# Swaps in a minibinder against a DUF1904 protein

The target was a DUF1904 domain-containing protein from Bacillota.

Target sequence: MPQLRFHGVKKEQIKKFSKDLVDELATLIGCPRDHFVLEAIGSNYIFDGEEIEGYPFIEFAWFDRGLEVQDSAAQIVTKHIKSVGYHEVEVAFMVYETRKYYENGQHY

Starting binder: DDMDDADITILEADDRLATFRADGAGRELYYQAVLNSSADSVTAFELDEEGQPAKPLDEGSELNRRLLREFRAWRAAQ

Computed backbone of the complex, before any changes:
């Protein structure tokens, strides 16, 4: 199940592009749309003792599909975030291992 | 770029997803295109040898614009 955690992106903006984003990623990855989890994360950014303004940082957690698909997924996410007015976007992939991912007490 | 003048054939389609064959520049390439909810753009992927989407087609390309027009025309004829 691909899980996207959006830091530094407003919830209402994610809602605006979420349907198209999921359609494109589901087509790219070849999995059902209902496998995608999108989370808007409320984050407070701290630098040198002060609160600072955040920026778009997206954690994309999934089971590995190879670098070419990964590159395409990053480009799709970046496109949608830029489409709502952001200029700098960071995407980091985290790969699940089946023996470390549990559903209802059972690993995959 | 060299596929800008390709002959485009729809192989299969529904209201959001279409598969195209592009014949041009001595090559035959396959694309799968997702129509956005506003029906004013497509996100398209070149298919690999196993038929899996992999490489995105540049959204600013002439071929992308042609795929959008062909997909919209196909939908209008349904």
């Amino acid at each position: 199940m691909p899980q996207l955690r959006f830091h530094g992106v407003k919830k209402e903006q994610i809602k605006k592009f979420s349907k198209d984003l999921v359609d494109e990623l589901a087509t790219l990855i070849g999995c059902p749309r209902d496998h995608f989890v999108l989370e808007a994360i409320g984050s407070n950014y701290i630098f040198d003792g002060e609160e600072i303004e955040g920026y778009p940082f997206i954690e994309f957690a999934w089971f590995d599909r190879g670098l070419e698909v990964q590159d395409s997924a990053a480009q799709i996410v970046t496109k949608h975030i830029k489409s709502v007015g952001y200029h700098e976007v960071e995407v980091a992939f985290m790969v699940y291992e089946t023996r470390k991912y549990y559903e209802n007490g059972q690993h995959y | 770029d060299d596929m800008d003048d390709a002959d485009i054939t729809i192989l299969e389609a529904d209201d959001r997803l279409a598969t195209f064959r592009a014949d041009g520049a001595g090559r035959e390439l396959y694309y799968q295109a997702v129509l956005n909810s506003s029906a004013d753009s497509v996100t398209a992927f070149e298919l690999d040898e196993e038929g899996q989407p992999a490489k995105p087609l540049d959204e600013g390309s002439e071929l992308n614009r042609r795929l959008l027009r062909e997909f919209r025309a196909w939908r209008a004829a349904q």

All structures were modelled and all effects on binding predicted from them, with nothing measured.

## Trial 1: Glu12Ser + Val34Ile

The binder's Glu12, on strand 1, had no stable partner, while Val34, on strand 3, rested against target Asp23, Glu24 and Thr27. According to the model, the pair decreased binding, leaving the starting design as the incumbent. No reliable pose emerged. The bulkier isoleucine may have crowded the target helix.

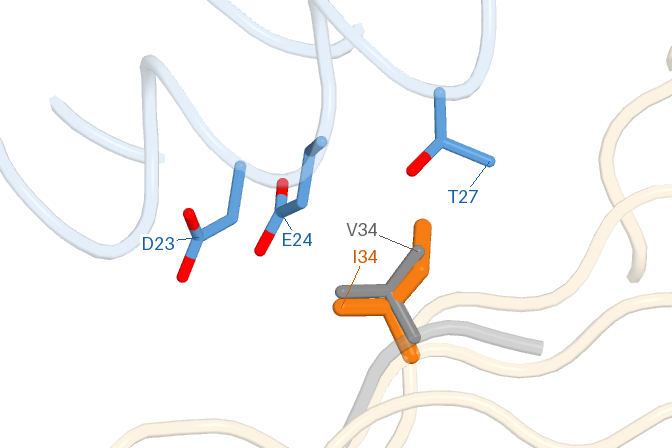
Val34Ile beside target Asp23, Glu24 and Thr27, with the old side chain gray, the new orange and target residues blue. Here and below, any dashes link polar atoms that lie close in one sampled model; the description keeps to bonds found in a majority of the models.

## Trial 2: Asn36Arg + Ser37Ile + Pro53Ser

In the binder's loops, Asn36 grazed target Asp20, Ser37 hydrogen-bonded to it, and Pro53 lay against target Leu28. Set against the incumbent, the variant had far inferior predicted binding. It could not be placed confidently. Losing the serine hydroxyl or the proline's nonpolar contact could have been responsible.

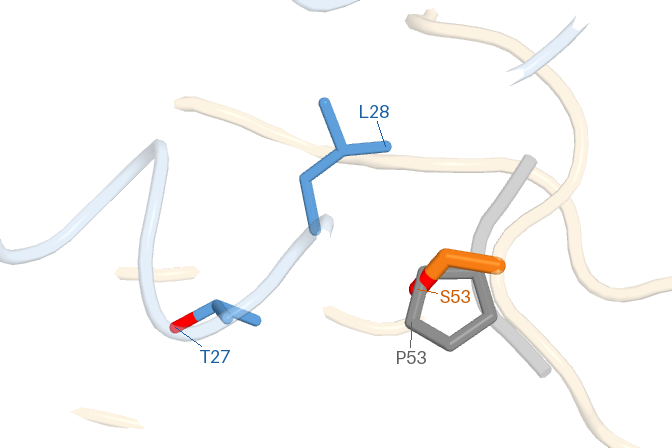
Pro53Ser, overlaid on the earlier pose, near target Thr27 and Leu28.

## Trial 3: Ser37Asp

Binder Ser37 held target Asp20 through backbone and side-chain hydrogen bonds. The computed verdict on aspartate there was much worse binding. The pose became uncertain, probably because a hydrogen-bond donor had given way to a negative charge facing another carboxylate.

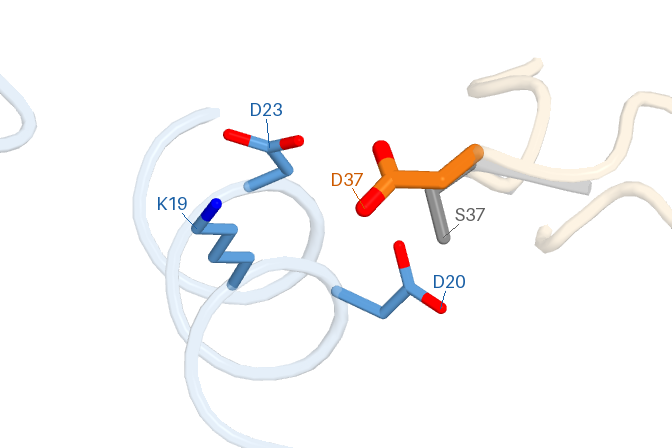
Ser37Asp, overlaid on the earlier pose, near target Lys19, Asp20 and Asp23.

## Trial 4: Ala54Ile + Glu59Met

Binder loop residue Ala54 touched target Glu68 and made a backbone hydrogen bond to target Ser72; binder Glu59 formed a salt bridge with target Lys79. Swapped into the incumbent, the pair impaired predicted binding. No dependable pose remained. Methionine cannot form a salt bridge, which may explain part of the loss.

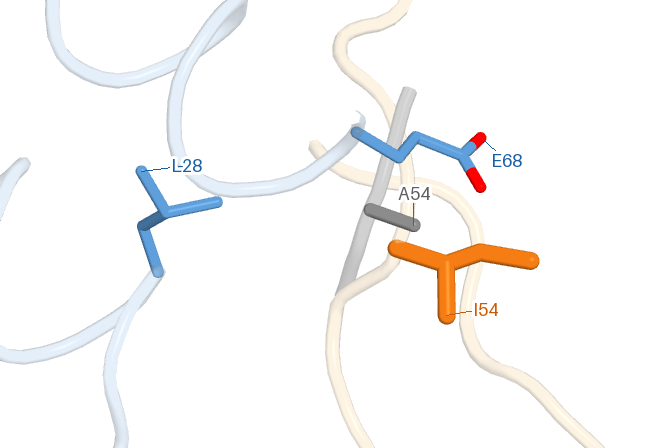
Ala54Ile beside target Leu28 and Glu68.

## Trial 5: Pro53Ile + Ala54Tyr + Pro56Glu

Along one binder loop, Pro53 met target Leu28, Ala54 met target Glu68 and Ser72, and Pro56 also met that serine. The variant was annotated as probably a far worse binder. Its placement was unresolved. Removing two prolines together may have loosened the loop.

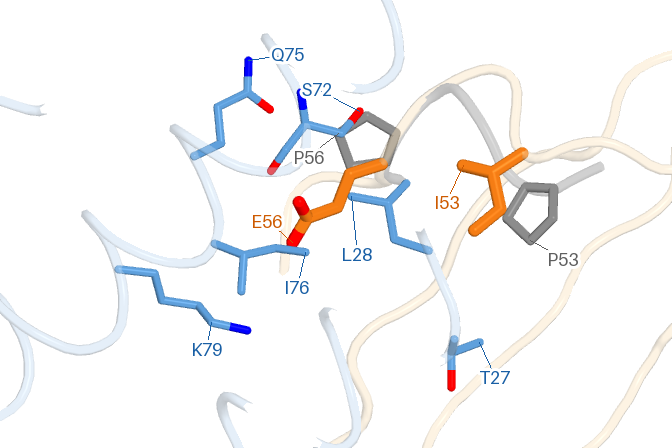
Pro56Glu and Pro53Ile, overlaid on the earlier pose, near target Leu28, Ser72 and Ile76.

## Trial 6: Ser37Pro + Thr43Ser

Binder Ser37 hydrogen-bonded to target Asp20, and binder Thr43, on strand 4, to target Glu24 and Lys79. The predicted consequence was that binding worsened greatly. No convincing complex was found. Proline lacks both a hydroxyl and a backbone NH, so it probably could not keep serine's bonds.

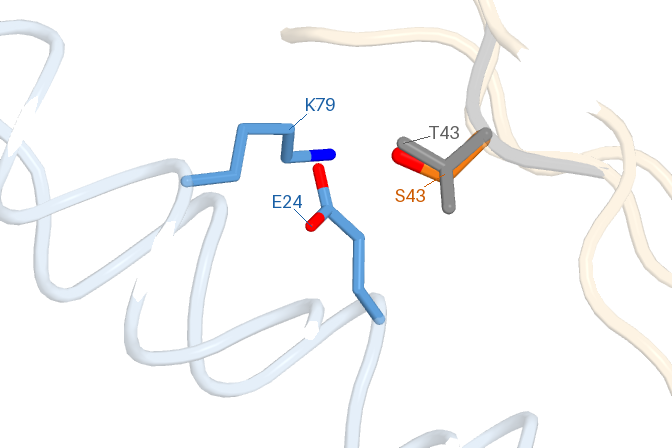
Thr43Ser, overlaid on the earlier pose, near target Glu24 and Lys79.

## Trial 7: Ser37Lys + Ala54His + Pro56Leu

These binder loop positions had engaged target Asp20 (Ser37), Glu68 (Ala54) and Ser72 (Ala54 and Pro56). According to the model, the swaps greatly increased binding, and the variant became the incumbent.

Binder Lys37 kept the backbone bond to target Asp20 and lay against it and target Lys19. Binder His54 hydrogen-bonded to target Glu68. Binder Leu56 took over the backbone bond to target Ser72 and reached target Gln75 and Ile76. Elsewhere, binder Thr43 gained contact with target Ile76, and binder Lys55 with target Glu68. Leucine's longer nonpolar reach plausibly helped, though no swap was tested alone.

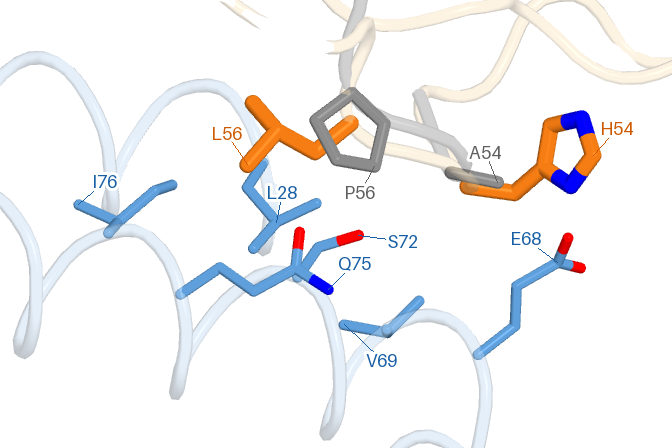
Ala54His and Pro56Leu beside target Glu68, Ser72, Gln75 and Ile76.

## Trial 8: Val34Lys + Thr43Asp + His54Lys

Binder Val34 and Thr43 both touched target Glu24, among other partners, and binder His54 bonded to target Glu68. Compared with the new incumbent, predicted binding was far inferior. The model gave no trustworthy pose. Aspartate may have repelled target Glu24, and lysine may have fitted poorly in valine's space.

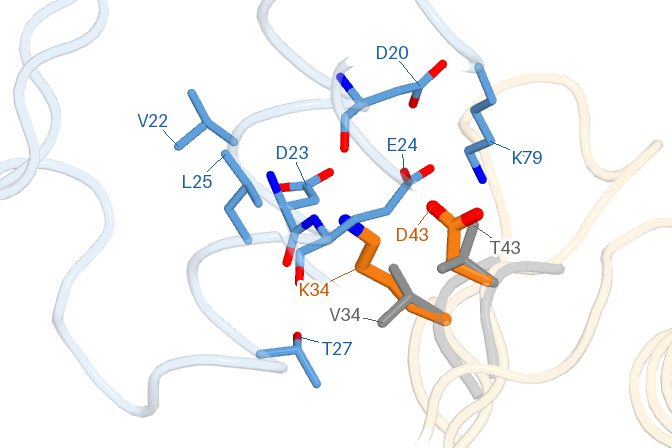
Val34Lys and Thr43Asp, overlaid on the earlier pose, near target Asp23, Glu24, Thr27 and Lys79.

## Trial 9: Leu17Val + Thr43Asp + Lys55Ser

Binder Leu17, on strand 2, brushed target Thr27; binder Thr43 bridged target Glu24 and Lys79; binder Lys55 leaned on target Glu68. The computed verdict was much worse binding. The new contacts could not be determined. Thr43Asp had now featured in two large losses, making charge repulsion a reasonable but unproven explanation.

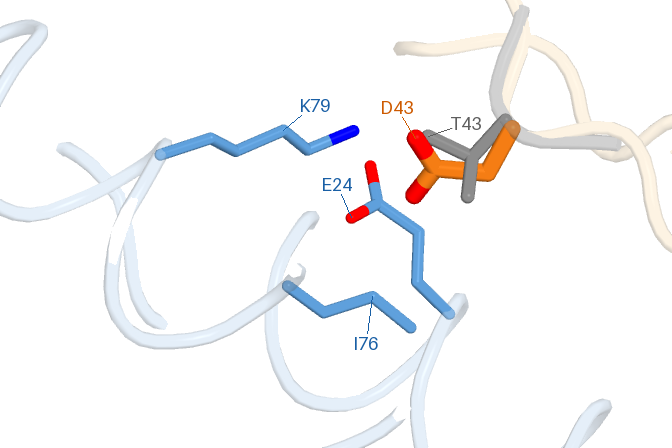
Thr43Asp, overlaid on the earlier pose, near target Glu24, Ile76 and Lys79.

## Trial 10: Val34Thr + Phe45Leu + Leu56Thr

Binder Phe45, on strand 4, covered target Thr27, Leu28 and Ile76, sharing the threonine with binder Val34 and the isoleucine with binder Leu56. Introduced into the incumbent, the swaps severely impaired predicted binding. No clear pose survived. Smaller or more polar side chains probably eroded the hydrophobic centre of the interface.

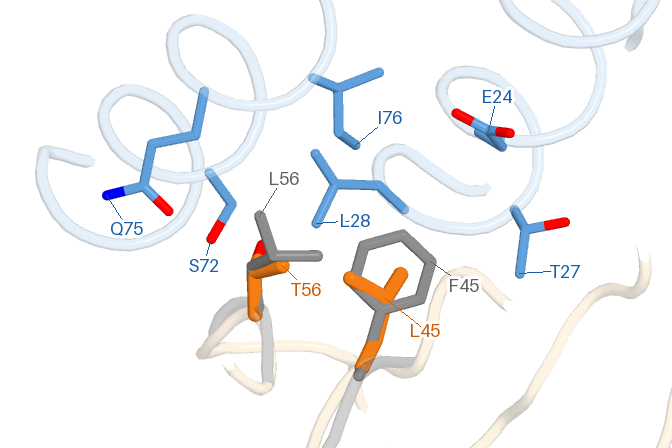
Leu56Thr and Phe45Leu, overlaid on the earlier pose, near target Thr27, Leu28, Ser72 and Ile76.

## Trial 11: His54Thr

Binder His54 lay against target Glu68 and hydrogen-bonded to it. The threonine variant was annotated as probably a better binder and became the incumbent. Thr54 gave up that bond but kept the contact, and regained the backbone bond to target Ser72 that alanine had made. A compact side chain may have let the loop settle closer.

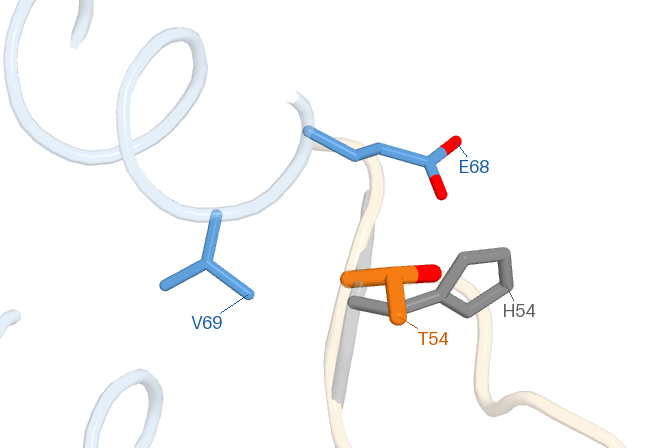
His54Thr beside target Glu68 and Val69.

## Trial 12: Pro53Ala + Lys55Arg

In the same binder loop, Pro53 touched target Leu28 and Lys55 touched target Glu68. For this pair, predicted binding worsened sharply. Binder Ala53 still met target Leu28, while binder Arg55 only skimmed target Glu68 and Ser72. Looser packing and the loss of proline's rigidity may both have mattered.

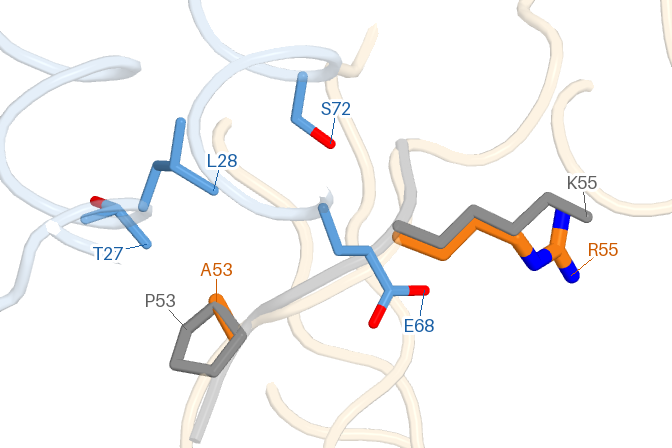
Pro53Ala and Lys55Arg beside target Thr27, Leu28, Glu68 and Ser72.

## Trial 13: Arg16Tyr + Pro53Gly + Thr54Arg

Binder loop residue Arg16 formed a salt bridge with target Asp23, while binder Pro53 and Thr54 spanned target Leu28, Glu68 and Ser72. According to the model, binding decreased greatly. The binder had no well-defined position. A lost salt bridge, a flexible glycine and a bulky arginine were all possible causes.

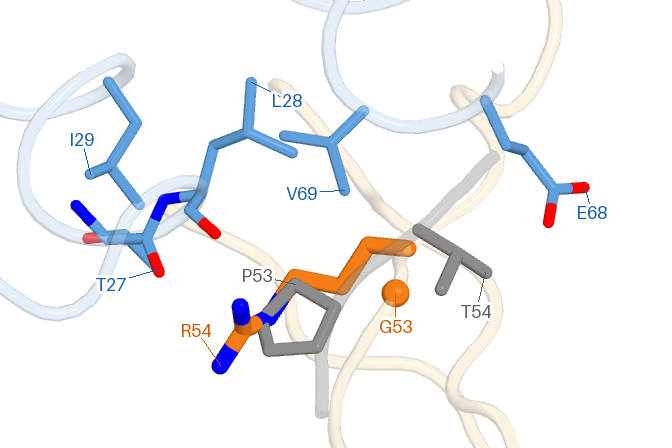
Thr54Arg and Pro53Gly, overlaid on the earlier pose, near target Leu28, Glu68 and Val69.

## Trial 14: Lys37Ser + Glu59Phe

In this incumbent, binder Lys37 touched target Lys19 and Asp20 and formed a salt bridge with target Asp23; binder Glu59 paired with target Lys79. Predicted binding was about the same as that of the incumbent, which stayed.

Binder Ser37 restored its side-chain bond to target Asp20, binder Phe59 lay against target Lys79, and binder Leu56 lost target Ile76. Either the two salt bridges contributed little, or gains offset losses.

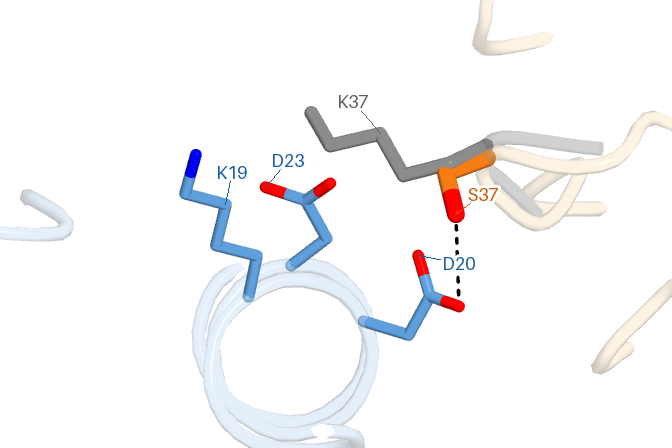
Lys37Ser beside target Lys19, Asp20 and Asp23.

## Trial 15: Glu12Ser + Gln32Lys

Binder Glu12 had no lasting contact, and binder Gln32, on strand 3, touched target Thr27. Swapped in together, they boosted predicted binding and were carried forward.

Ser12 remained unengaged and Lys32 met the same threonine, so contacts did not explain the gain. A less negative binder may have suited the acidic target helix. Glu12Ser's presence here also suggested that Val34Ile had caused the loss in trial 1.

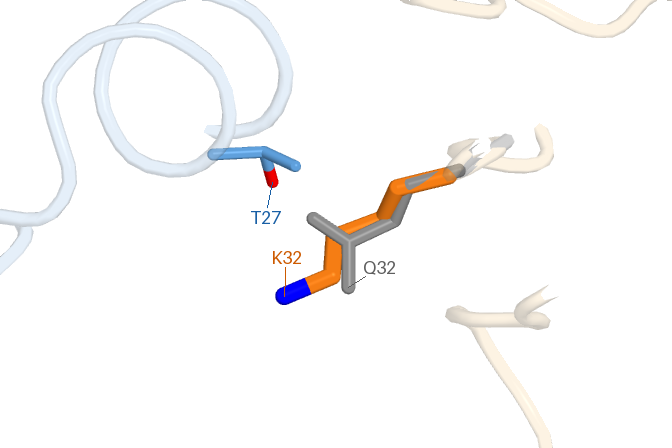
Gln32Lys beside target Thr27.

## Trial 16: Asn36Thr + Leu47Arg + Thr54Ser

Binder Asn36 grazed target Asp20, binder Leu47 on strand 4 had no consistent partner, and binder Thr54 engaged target Glu68 and Ser72. In the incumbent, these swaps strongly impaired predicted binding.

Binder Thr36 settled against target Asp20 and binder Ser54 added a hydrogen bond to target Glu68, but binder Val34 lost target Thr27 and binder Thr43 lost target Ile76. Gains at the edges apparently could not repay lost central packing.

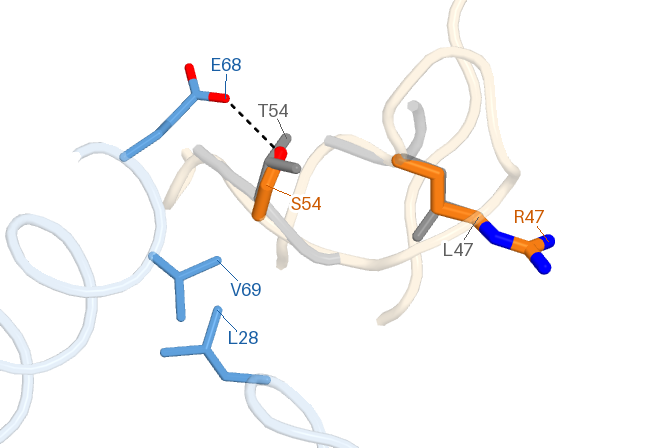
Thr54Ser and Leu47Arg with target Leu28, Glu68 and Val69.

## The final design and the target's preferences

The best design came from trial 15 and carried Glu12Ser + Gln32Lys + Ser37Lys + Ala54Thr + Pro56Leu. It was predicted to bind far better than the start, with a confidently modelled interface.

Final binder: DDMDDADITILSADDRLATFRADGAGRELYYKAVLNKSADSVTAFELDEEGQPTKLLDEGSELNRRLLREFRAWRAAQ

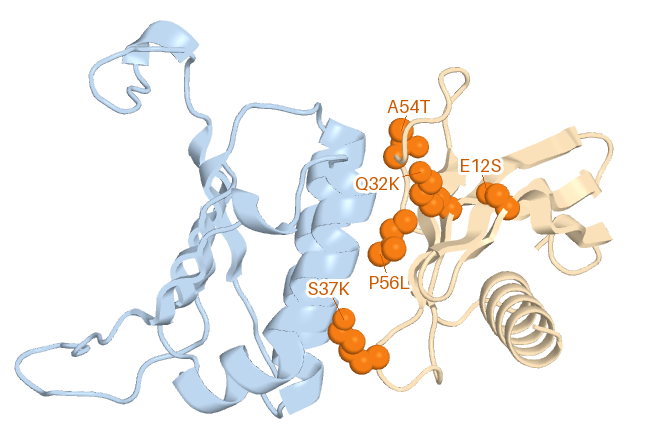
The final complex, with the target pale blue, the binder pale orange and side chains that differ from the start as orange spheres.

The predictions favored a nonpolar centre, with binder Val34, Phe45, Pro53 and Leu56 covering target Thr27, Leu28 and Ile76. Beside it they favored a neutral hydroxyl, binder Thr43, bridging target Glu24 and Lys79. At binder position 54, compact threonine beat histidine near target Glu68 and Ser72. Facing the acidic helix, they favored positive or neutral polar binder residues: Arg16, Lys32, and lysine or serine at 37. Binder Glu59's salt bridge appeared replaceable.

Most of these preferences were inferred from combined swaps. The clearest thing to avoid was aspartate at binder position 37. The predictions also disfavored variants with aspartate at 43, without Pro53, or with smaller or more polar side chains in the nonpolar centre.